Engineer: Which surface of the target does this nanobody cover? The target is a cystatin domain-containing protein from Siluroidei.

Target sequence: MCTTGIAGGWSEWMEVDDEVKKICLLLKPEAEKKTKRKFPVYLHLNYRRQVVAGSNYEMKVHVGNDSCLFLRVFQGLGPNAKLELQKAVVIPLPSIIIH

Starting nanobody: EVQLVESGGGVVQPGGSLRLSCAASGFDISINNMYWYRQAAGIERELIASIYPFSQLYYVKSVKGRFTISRDNSENTMYLQMNSLRAEDTGLYYCAKGPLRIRVPGSSSPDAPIYWGQGTLVTVSS

Co-folded model of the target and the binder:
Amino acid sequence: MCTTGIAGGWSEWMEVDDEVKKICLLLKPEAEKKTKRKFPVYLHLNYRRQVVAGSNYEMKVHVGNDSCLFLRVFQGLGPNAKLELQKAVVIPLPSIIIH
Amino acid sequence: EVQLVESGGGVVQPGGSLRLSCAASGFDISINNMYWYRQAAGIERELIASIYPFSQLYYVKSVKGRFTISRDNSENTMYLQMNSLRAEDTGLYYCAKGPLRIRVPGSSSPDAPIYWGQGTLVTVSS
Repeated sequence: MCTTGIAGGWSEWMEVDDEVKKICLLLKPEAEKKTKRKFPVYLHLNYRRQVVAGSNYEMKVHVGNDSCLFLRVFQGLGPNAKLELQKAVVIPLPSIIIH
Repeated sequence: EVQLVESGGGVVQPGGSLRLSCAASGFDISINNMYWYRQAAGIERELIASIYPFSQLYYVKSVKGRFTISRDNSENTMYLQMNSLRAEDTGLYYCAKGPLRIRVPGSSSPDAPIYWGQGTLVTVSS
């Protein structure tokens, strides 16, 4: 049974598709600004979604040197909806469980 | 150059179905806010359905359950499947694009410009 309608619940971690890769790439400059780092290695890993009034997304990006960039993004609704990068942190790869 | 070309409008009976298409060029629909609006005679355009990045969808109550927005990113084309059409669905249907924007904390942002197609006419009559 697929129960994706529970408000506040997060989806399973999913493989990125082309759309998500493009969005991750669009967020790269703001993520570099927030972390005060440059990411010459930027390899998409996975993402998950939480339905709210809009949606929250969490994304993991391999950034080299056994490091992962963790992103949280809010996508609102309406004609002027914007993506809001809420969190960008670099964490070690061994702390990330990839199934 | 941004271009949006709607097609698929026509005359149908109540209860019928139509599928509208919006062929987009000059930008990538998968990373932009995309909208369907409609305009009945003498009324301002009204938003009826949206598709956002991450394939998030929105419908106004009057069409929810009857209309389905979708897109084919490989063909850069958005669709509106309209089922169970009613007389009040008659109008000119516009595809529209809003730019994907990243919110900058602490700054006020003016409304982004919306780009419009020329519209496709849907007439629901017995």

Analyst: It covers one side of a helix, the neighbouring strands, and a loop leading into an exposed strand edge. Nothing here is measured in a lab: the structures are predicted, and each outcome reflects how a model rates the interface. Residues are numbered sequentially along each chain, without an antibody scheme.

Engineer: Call the best design so far the reference. What does F54M do in CDR2?

Analyst: It scores above the start and becomes the reference. Binder Phe54 sits against target Val20, Ile23, Tyr57, Met59 and Leu83, and methionine keeps all but Leu83. Its flexible chain may fit this greasy patch more comfortably. Nearby, binder Ser55 loses its hydrogen bonds to target Glu19, while binder Asn73 and Ser30 gain bonds to target Glu19 and Lys22, respectively.

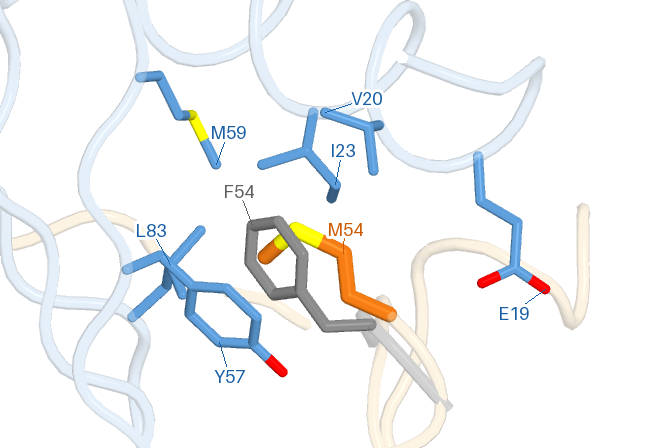
F54M, with the old side chain gray, the new one orange, and target Glu19, Val20, Ile23, Tyr57, Met59 and Leu83 blue. Here and below, any dashes link polar atoms that lie close in one sampled model; the discussion ignores those that don't recur across predictions.

Engineer: And S30G, in CDR1?

Analyst: That design scores below the reference. Binder Ser30 rests against target Glu19 and hydrogen-bonds to Lys22, whereas glycine only grazes Glu19. Losing the side chain, or loosening the loop, may be the cost.

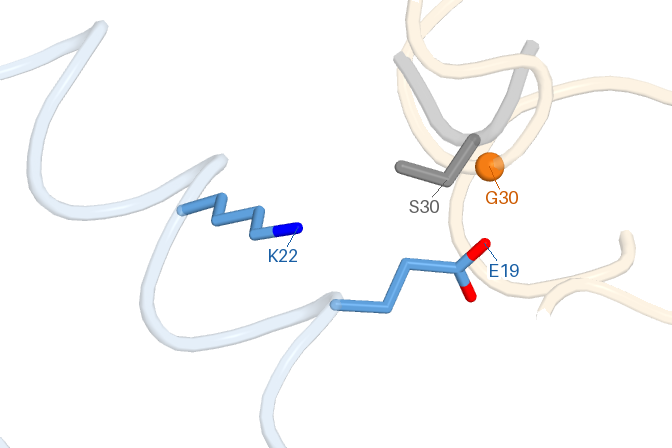
S30G beside target Glu19 and Lys22.

Engineer: What about Y52F in CDR2?

Analyst: It scores lower, so tyrosine stays. Binder Tyr52 lies against target Gln75 and Leu77 and hydrogen-bonds to the Gly78 backbone. Phenylalanine instead contacts target Pro79, Asn80 and Ala81, and binder Tyr35 also loses its bond to Gly78. The hydroxyl probably positions the ring on this loop.

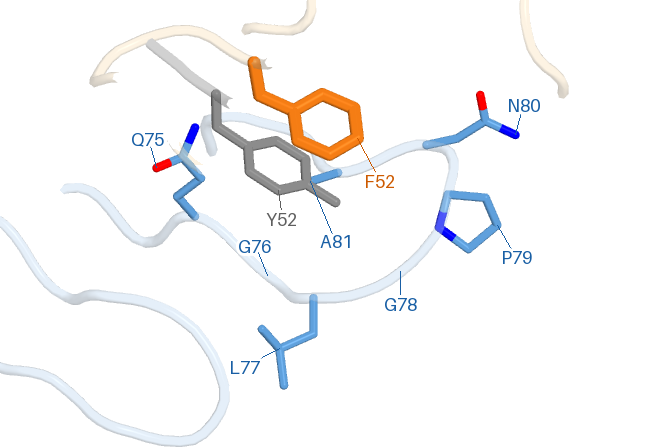
Y52F with the target stretch from Gln75 to Ala81.

Engineer: How does P99L fare in CDR3?

Analyst: It scores about level and is not kept. Binder Pro99 only brushes target Ala81, and leucine finds no lasting contact, so there seems little to gain or lose.

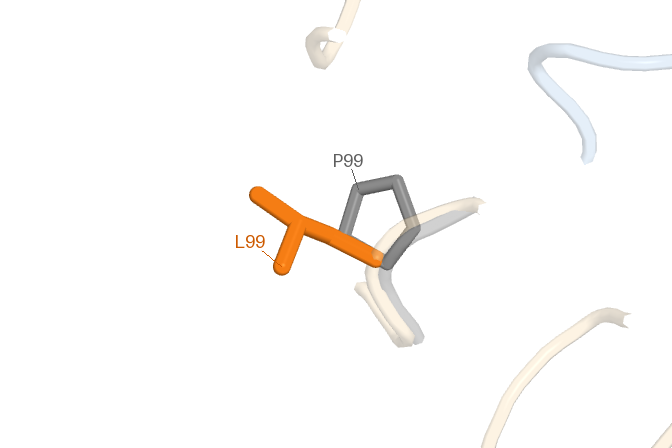
P99L, with no target residue near enough to be drawn.

Engineer: And its neighbour, G98K?

Analyst: This design scores far above the reference and replaces it. Binder Gly98 has no stable contact, but lysine reaches the target loop, lying against Pro79 and hydrogen-bonding to its backbone and to Asn80. A long hydrocarbon stem with a donor at its tip appears well matched to a proline ring flanked by acceptors.

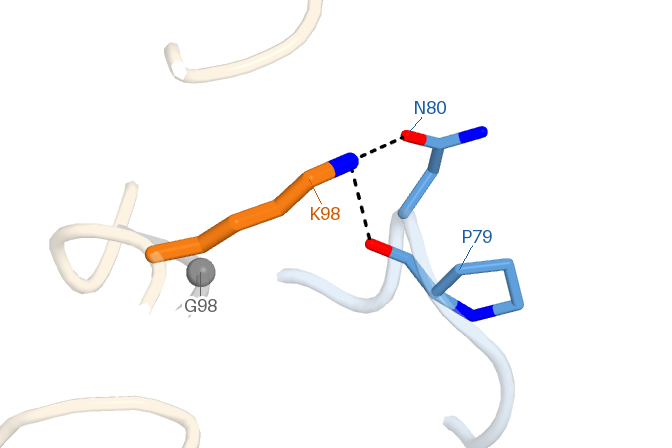
G98K beside target Pro79 and Asn80.

Engineer: What happens with Q56A in CDR2?

Analyst: The score is essentially unchanged, and the reference stands. Binder Gln56 hydrogen-bonds to target Arg49 and Ser55 and touches Gly54, Gln75 and Leu77, while alanine makes only glancing contacts. Those bonds may add little because water can satisfy the same groups.

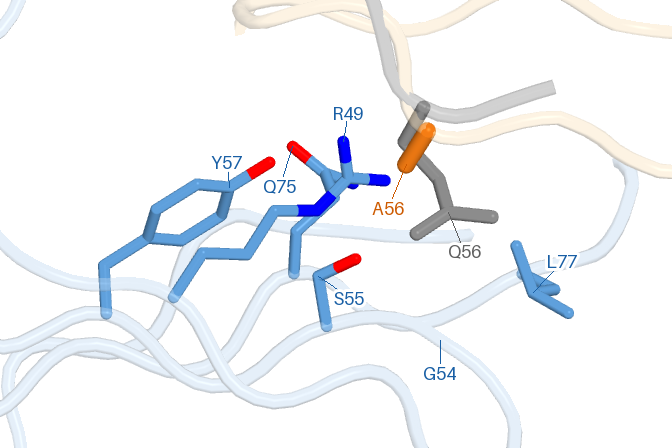
Q56A among target Arg49, Gly54, Ser55, Tyr57, Gln75 and Leu77.

Engineer: Suppose I31E in CDR1 comes with R101L and S109R in CDR3.

Analyst: Together they score far below the reference. Binder Ile31 had covered target Lys22 and Leu26, binder Arg101 and Ser109 had flanked target Lys82, and Arg101 had paired with the target Leu83 backbone. The variant cannot be placed reliably, so its contacts are unknown. A charge beside Leu26 or repulsion from Lys82 could hurt, but no single mutation can be blamed.

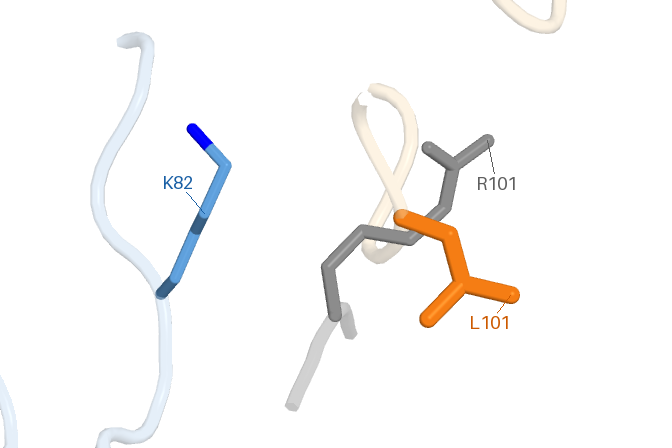
R101L near target Lys82, with the variant laid onto the earlier design's pose.

Engineer: What about S109E alone?

Analyst: It roughly ties with the reference and is not carried forward. Glutamate leans on target Lys82 just as serine does, forming no salt bridge despite the opposite charges.

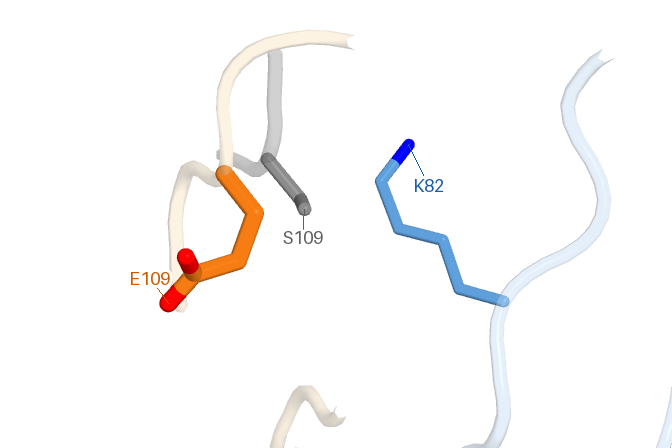
S109E next to target Lys82.

Engineer: Take one mutation in each CDR: Y35A, Y52T and V104H.

Analyst: That combination scores below the reference. Binder Tyr35 and Tyr52 hydrogen-bond to the target backbone at Gly78 and Pro79, and their small replacements hardly reach that loop. Binder Asn33 and Ser50 pick up contacts with Pro79, and binder His104 adds a hydrogen bond to target Glu30, which valine only rested against. These gains apparently fail to make up for the two rings, though the effects are not separated.

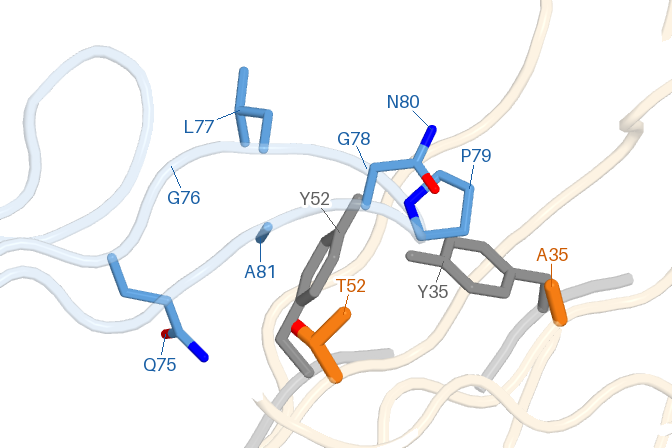
Y52T and Y35A along target Gln75 to Ala81.

Engineer: How about S55G and Q56A in CDR2, with S109V in CDR3?

Analyst: The design scores above the reference, so all three are carried forward. Binder Gly55, like the serine, only skims the target, Ala56 gives up the glutamine's hydrogen bonds, and Val109 stays against target Lys82. The bond from binder Ser30 to target Lys22 also disappears, so it is evidently dispensable here. The contacts do not explain the gain. Q56A was neutral alone, which points to the other two or to the combination.

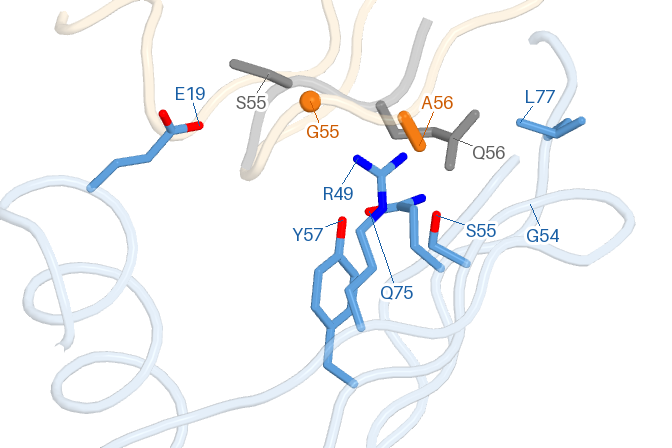
Q56A and S55G with target Glu19, Arg49, Ser55, Tyr57 and Gln75.

Engineer: What do P53Y in CDR2 and V104I and P105K in CDR3 do?

Analyst: They put the score far below the reference. Binder Pro53 touches target Ile23, and tyrosine extends to Gln75 and Leu83 as well. Binder Ile104 remains peripheral, while Lys105 keeps the proline's contacts with target Glu84 and Gln86 and adds a backbone bond to Leu85. Binder Arg103 comes off target Lys82, but that hardly explains so large a drop. Removing two prolines may cost the loops useful rigidity.

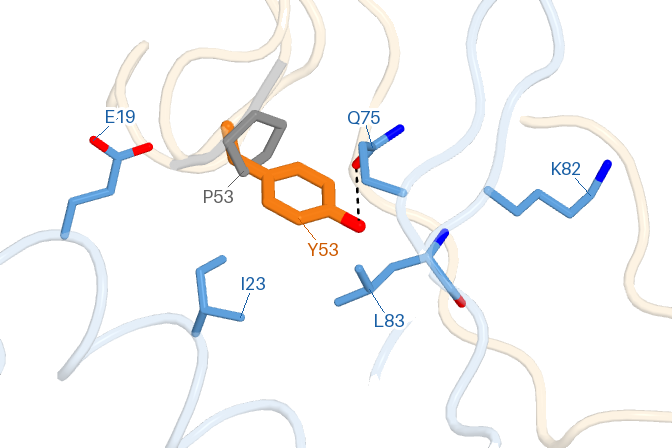
P53Y among target Glu19, Ile23, Gln75, Lys82 and Leu83.

Engineer: And P53R, R103Y and P105Y, in the same loops?

Analyst: This design also scores far lower, and has no dependable placement. In the reference, binder Arg103 forms a salt bridge with target Glu84 and backbone bonds with Leu83 and Leu85. Tyrosine cannot supply that charge, and both prolines are again replaced by bulky residues. Any of these changes could contribute.

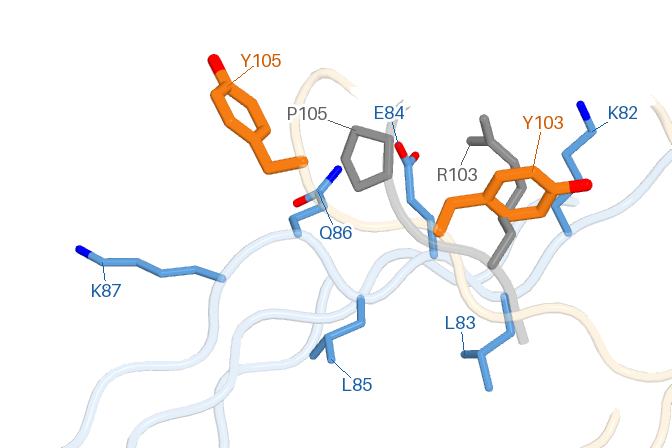
R103Y and P105Y along target Lys82 to Lys87.

Engineer: What does D28E do in CDR1?

Analyst: It scores on a par with the reference, which keeps aspartate. Either acid forms a salt bridge with target Lys22, so the extra length seems unimportant.

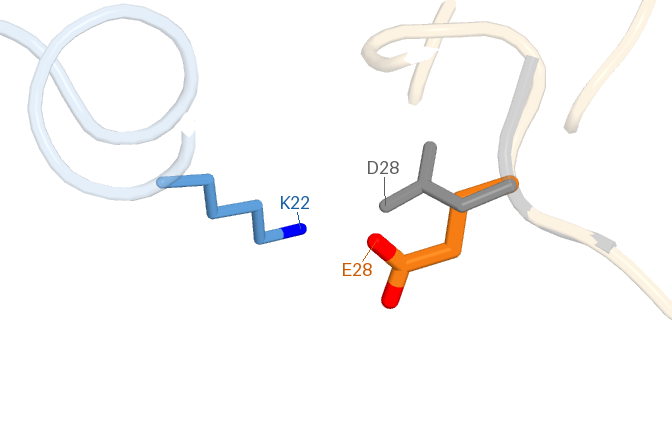
D28E beside target Lys22.

Engineer: And M54T, back in CDR2?

Analyst: Threonine scores far below methionine. It hydrogen-bonds to target Tyr57 and Gln75 but abandons Val20, Ile23 and Met59, along with the backbone bond to Glu19. Binder Ile31 also slips off target Ile23, and binder Lys98 no longer rests on target Pro79. A short polar side chain probably cannot fill the patch that methionine and phenylalanine both cover.

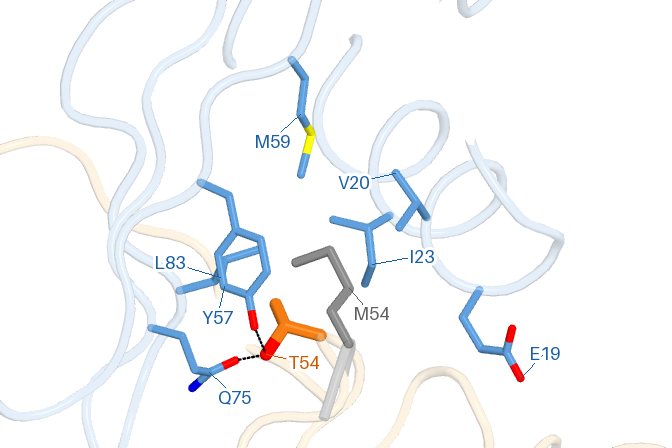
M54T with target Glu19, Val20, Ile23, Tyr57, Met59 and Gln75.

Engineer: What about S30N in CDR1, with R101K and I102V in CDR3?

Analyst: The result is a score below the reference. Binder Asn30 keeps the contact with target Glu19, and binder Lys101 keeps those with target Lys82 and Leu83. The visible difference is at binder position 102, where isoleucine spans target Leu26, Leu27, Glu30 and Leu83 but valine reaches only Leu27 and Glu30. Thinner packing is a plausible cause, though it is not isolated.

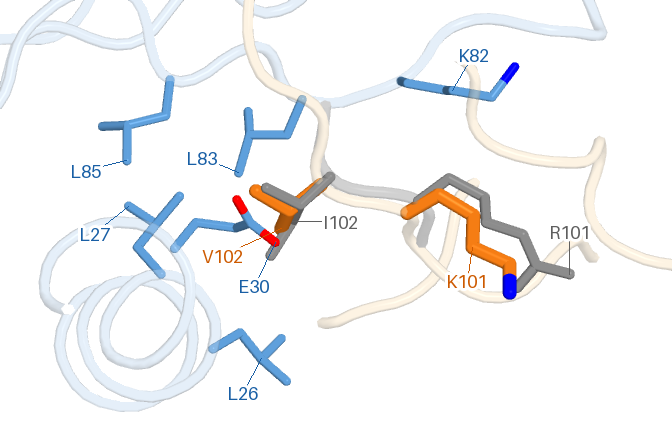
I102V and R101K near target Leu26, Leu27, Glu30, Lys82 and Leu83.

Engineer: And I31M, R101D and I102L, in those same loops?

Analyst: They score below the reference too. Binder Met31 retains isoleucine's helix contacts, and Asp101 adds a salt bridge to target Lys82. However, binder Leu102 only brushes target Leu26, Leu27 and Leu83, binder Arg103 loses its backbone bond to target Leu85, and binder Pro53 and Pro105 lose some packing. Poorer shape matching may outweigh the new charge pair.

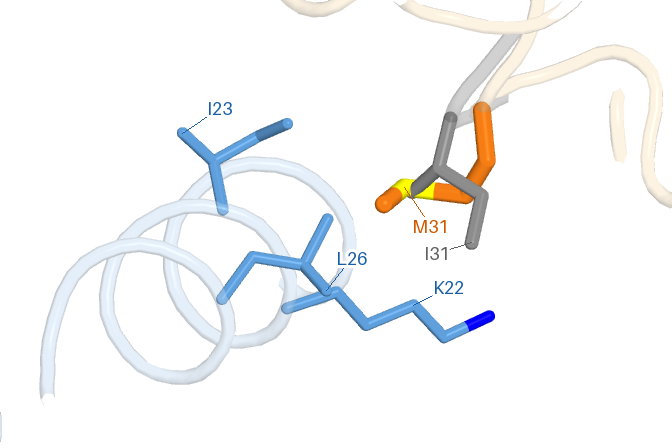
I31M against target Lys22, Ile23 and Leu26.

Engineer: Which design ranks highest overall?

Analyst: The one carrying F54M, S55G, Q56A, G98K and S109V. It scores far above the start, and its interface is predicted with confidence.

Final nanobody: EVQLVESGGGVVQPGGSLRLSCAASGFDISINNMYWYRQAAGIERELIASIYPMGALYYVKSVKGRFTISRDNSENTMYLQMNSLRAEDTGLYYCAKKPLRIRVPGSSVPDAPIYWGQGTLVTVSS

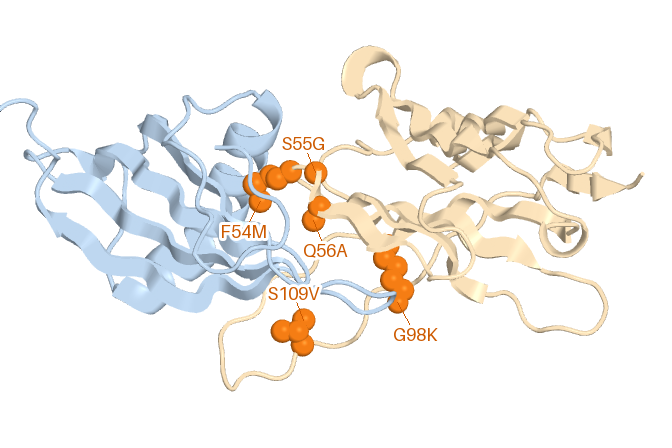
The whole final complex, with the target pale blue, the binder pale orange, and side chains that differ from the start as orange spheres.

Engineer: So what does this target want from a binder?

Analyst: The predictions favor a sizeable hydrophobic residue at binder position 54, with methionine the best of those tried, against target Val20, Ile23, Tyr57 and Met59. At the target's Gly78 to Asn80 loop, they favor side chains that both pack and donate hydrogen bonds: binder Lys98, Tyr52 and probably Tyr35. Beside the helix, binder position 30 does better with serine than glycine, and either acid serves at 28.

With less certainty, since the mutations come in groups, they favor binder Ile31 and Ile102 on the helix, Arg103 along the strand edge at target Glu84, prolines at binder 53 and 105, and the trio of Gly55, Ala56 and Val109. They argue against a short polar residue at 54, removing the Tyr52 hydroxyl, or trading close packing for an extra hydrogen bond or salt bridge.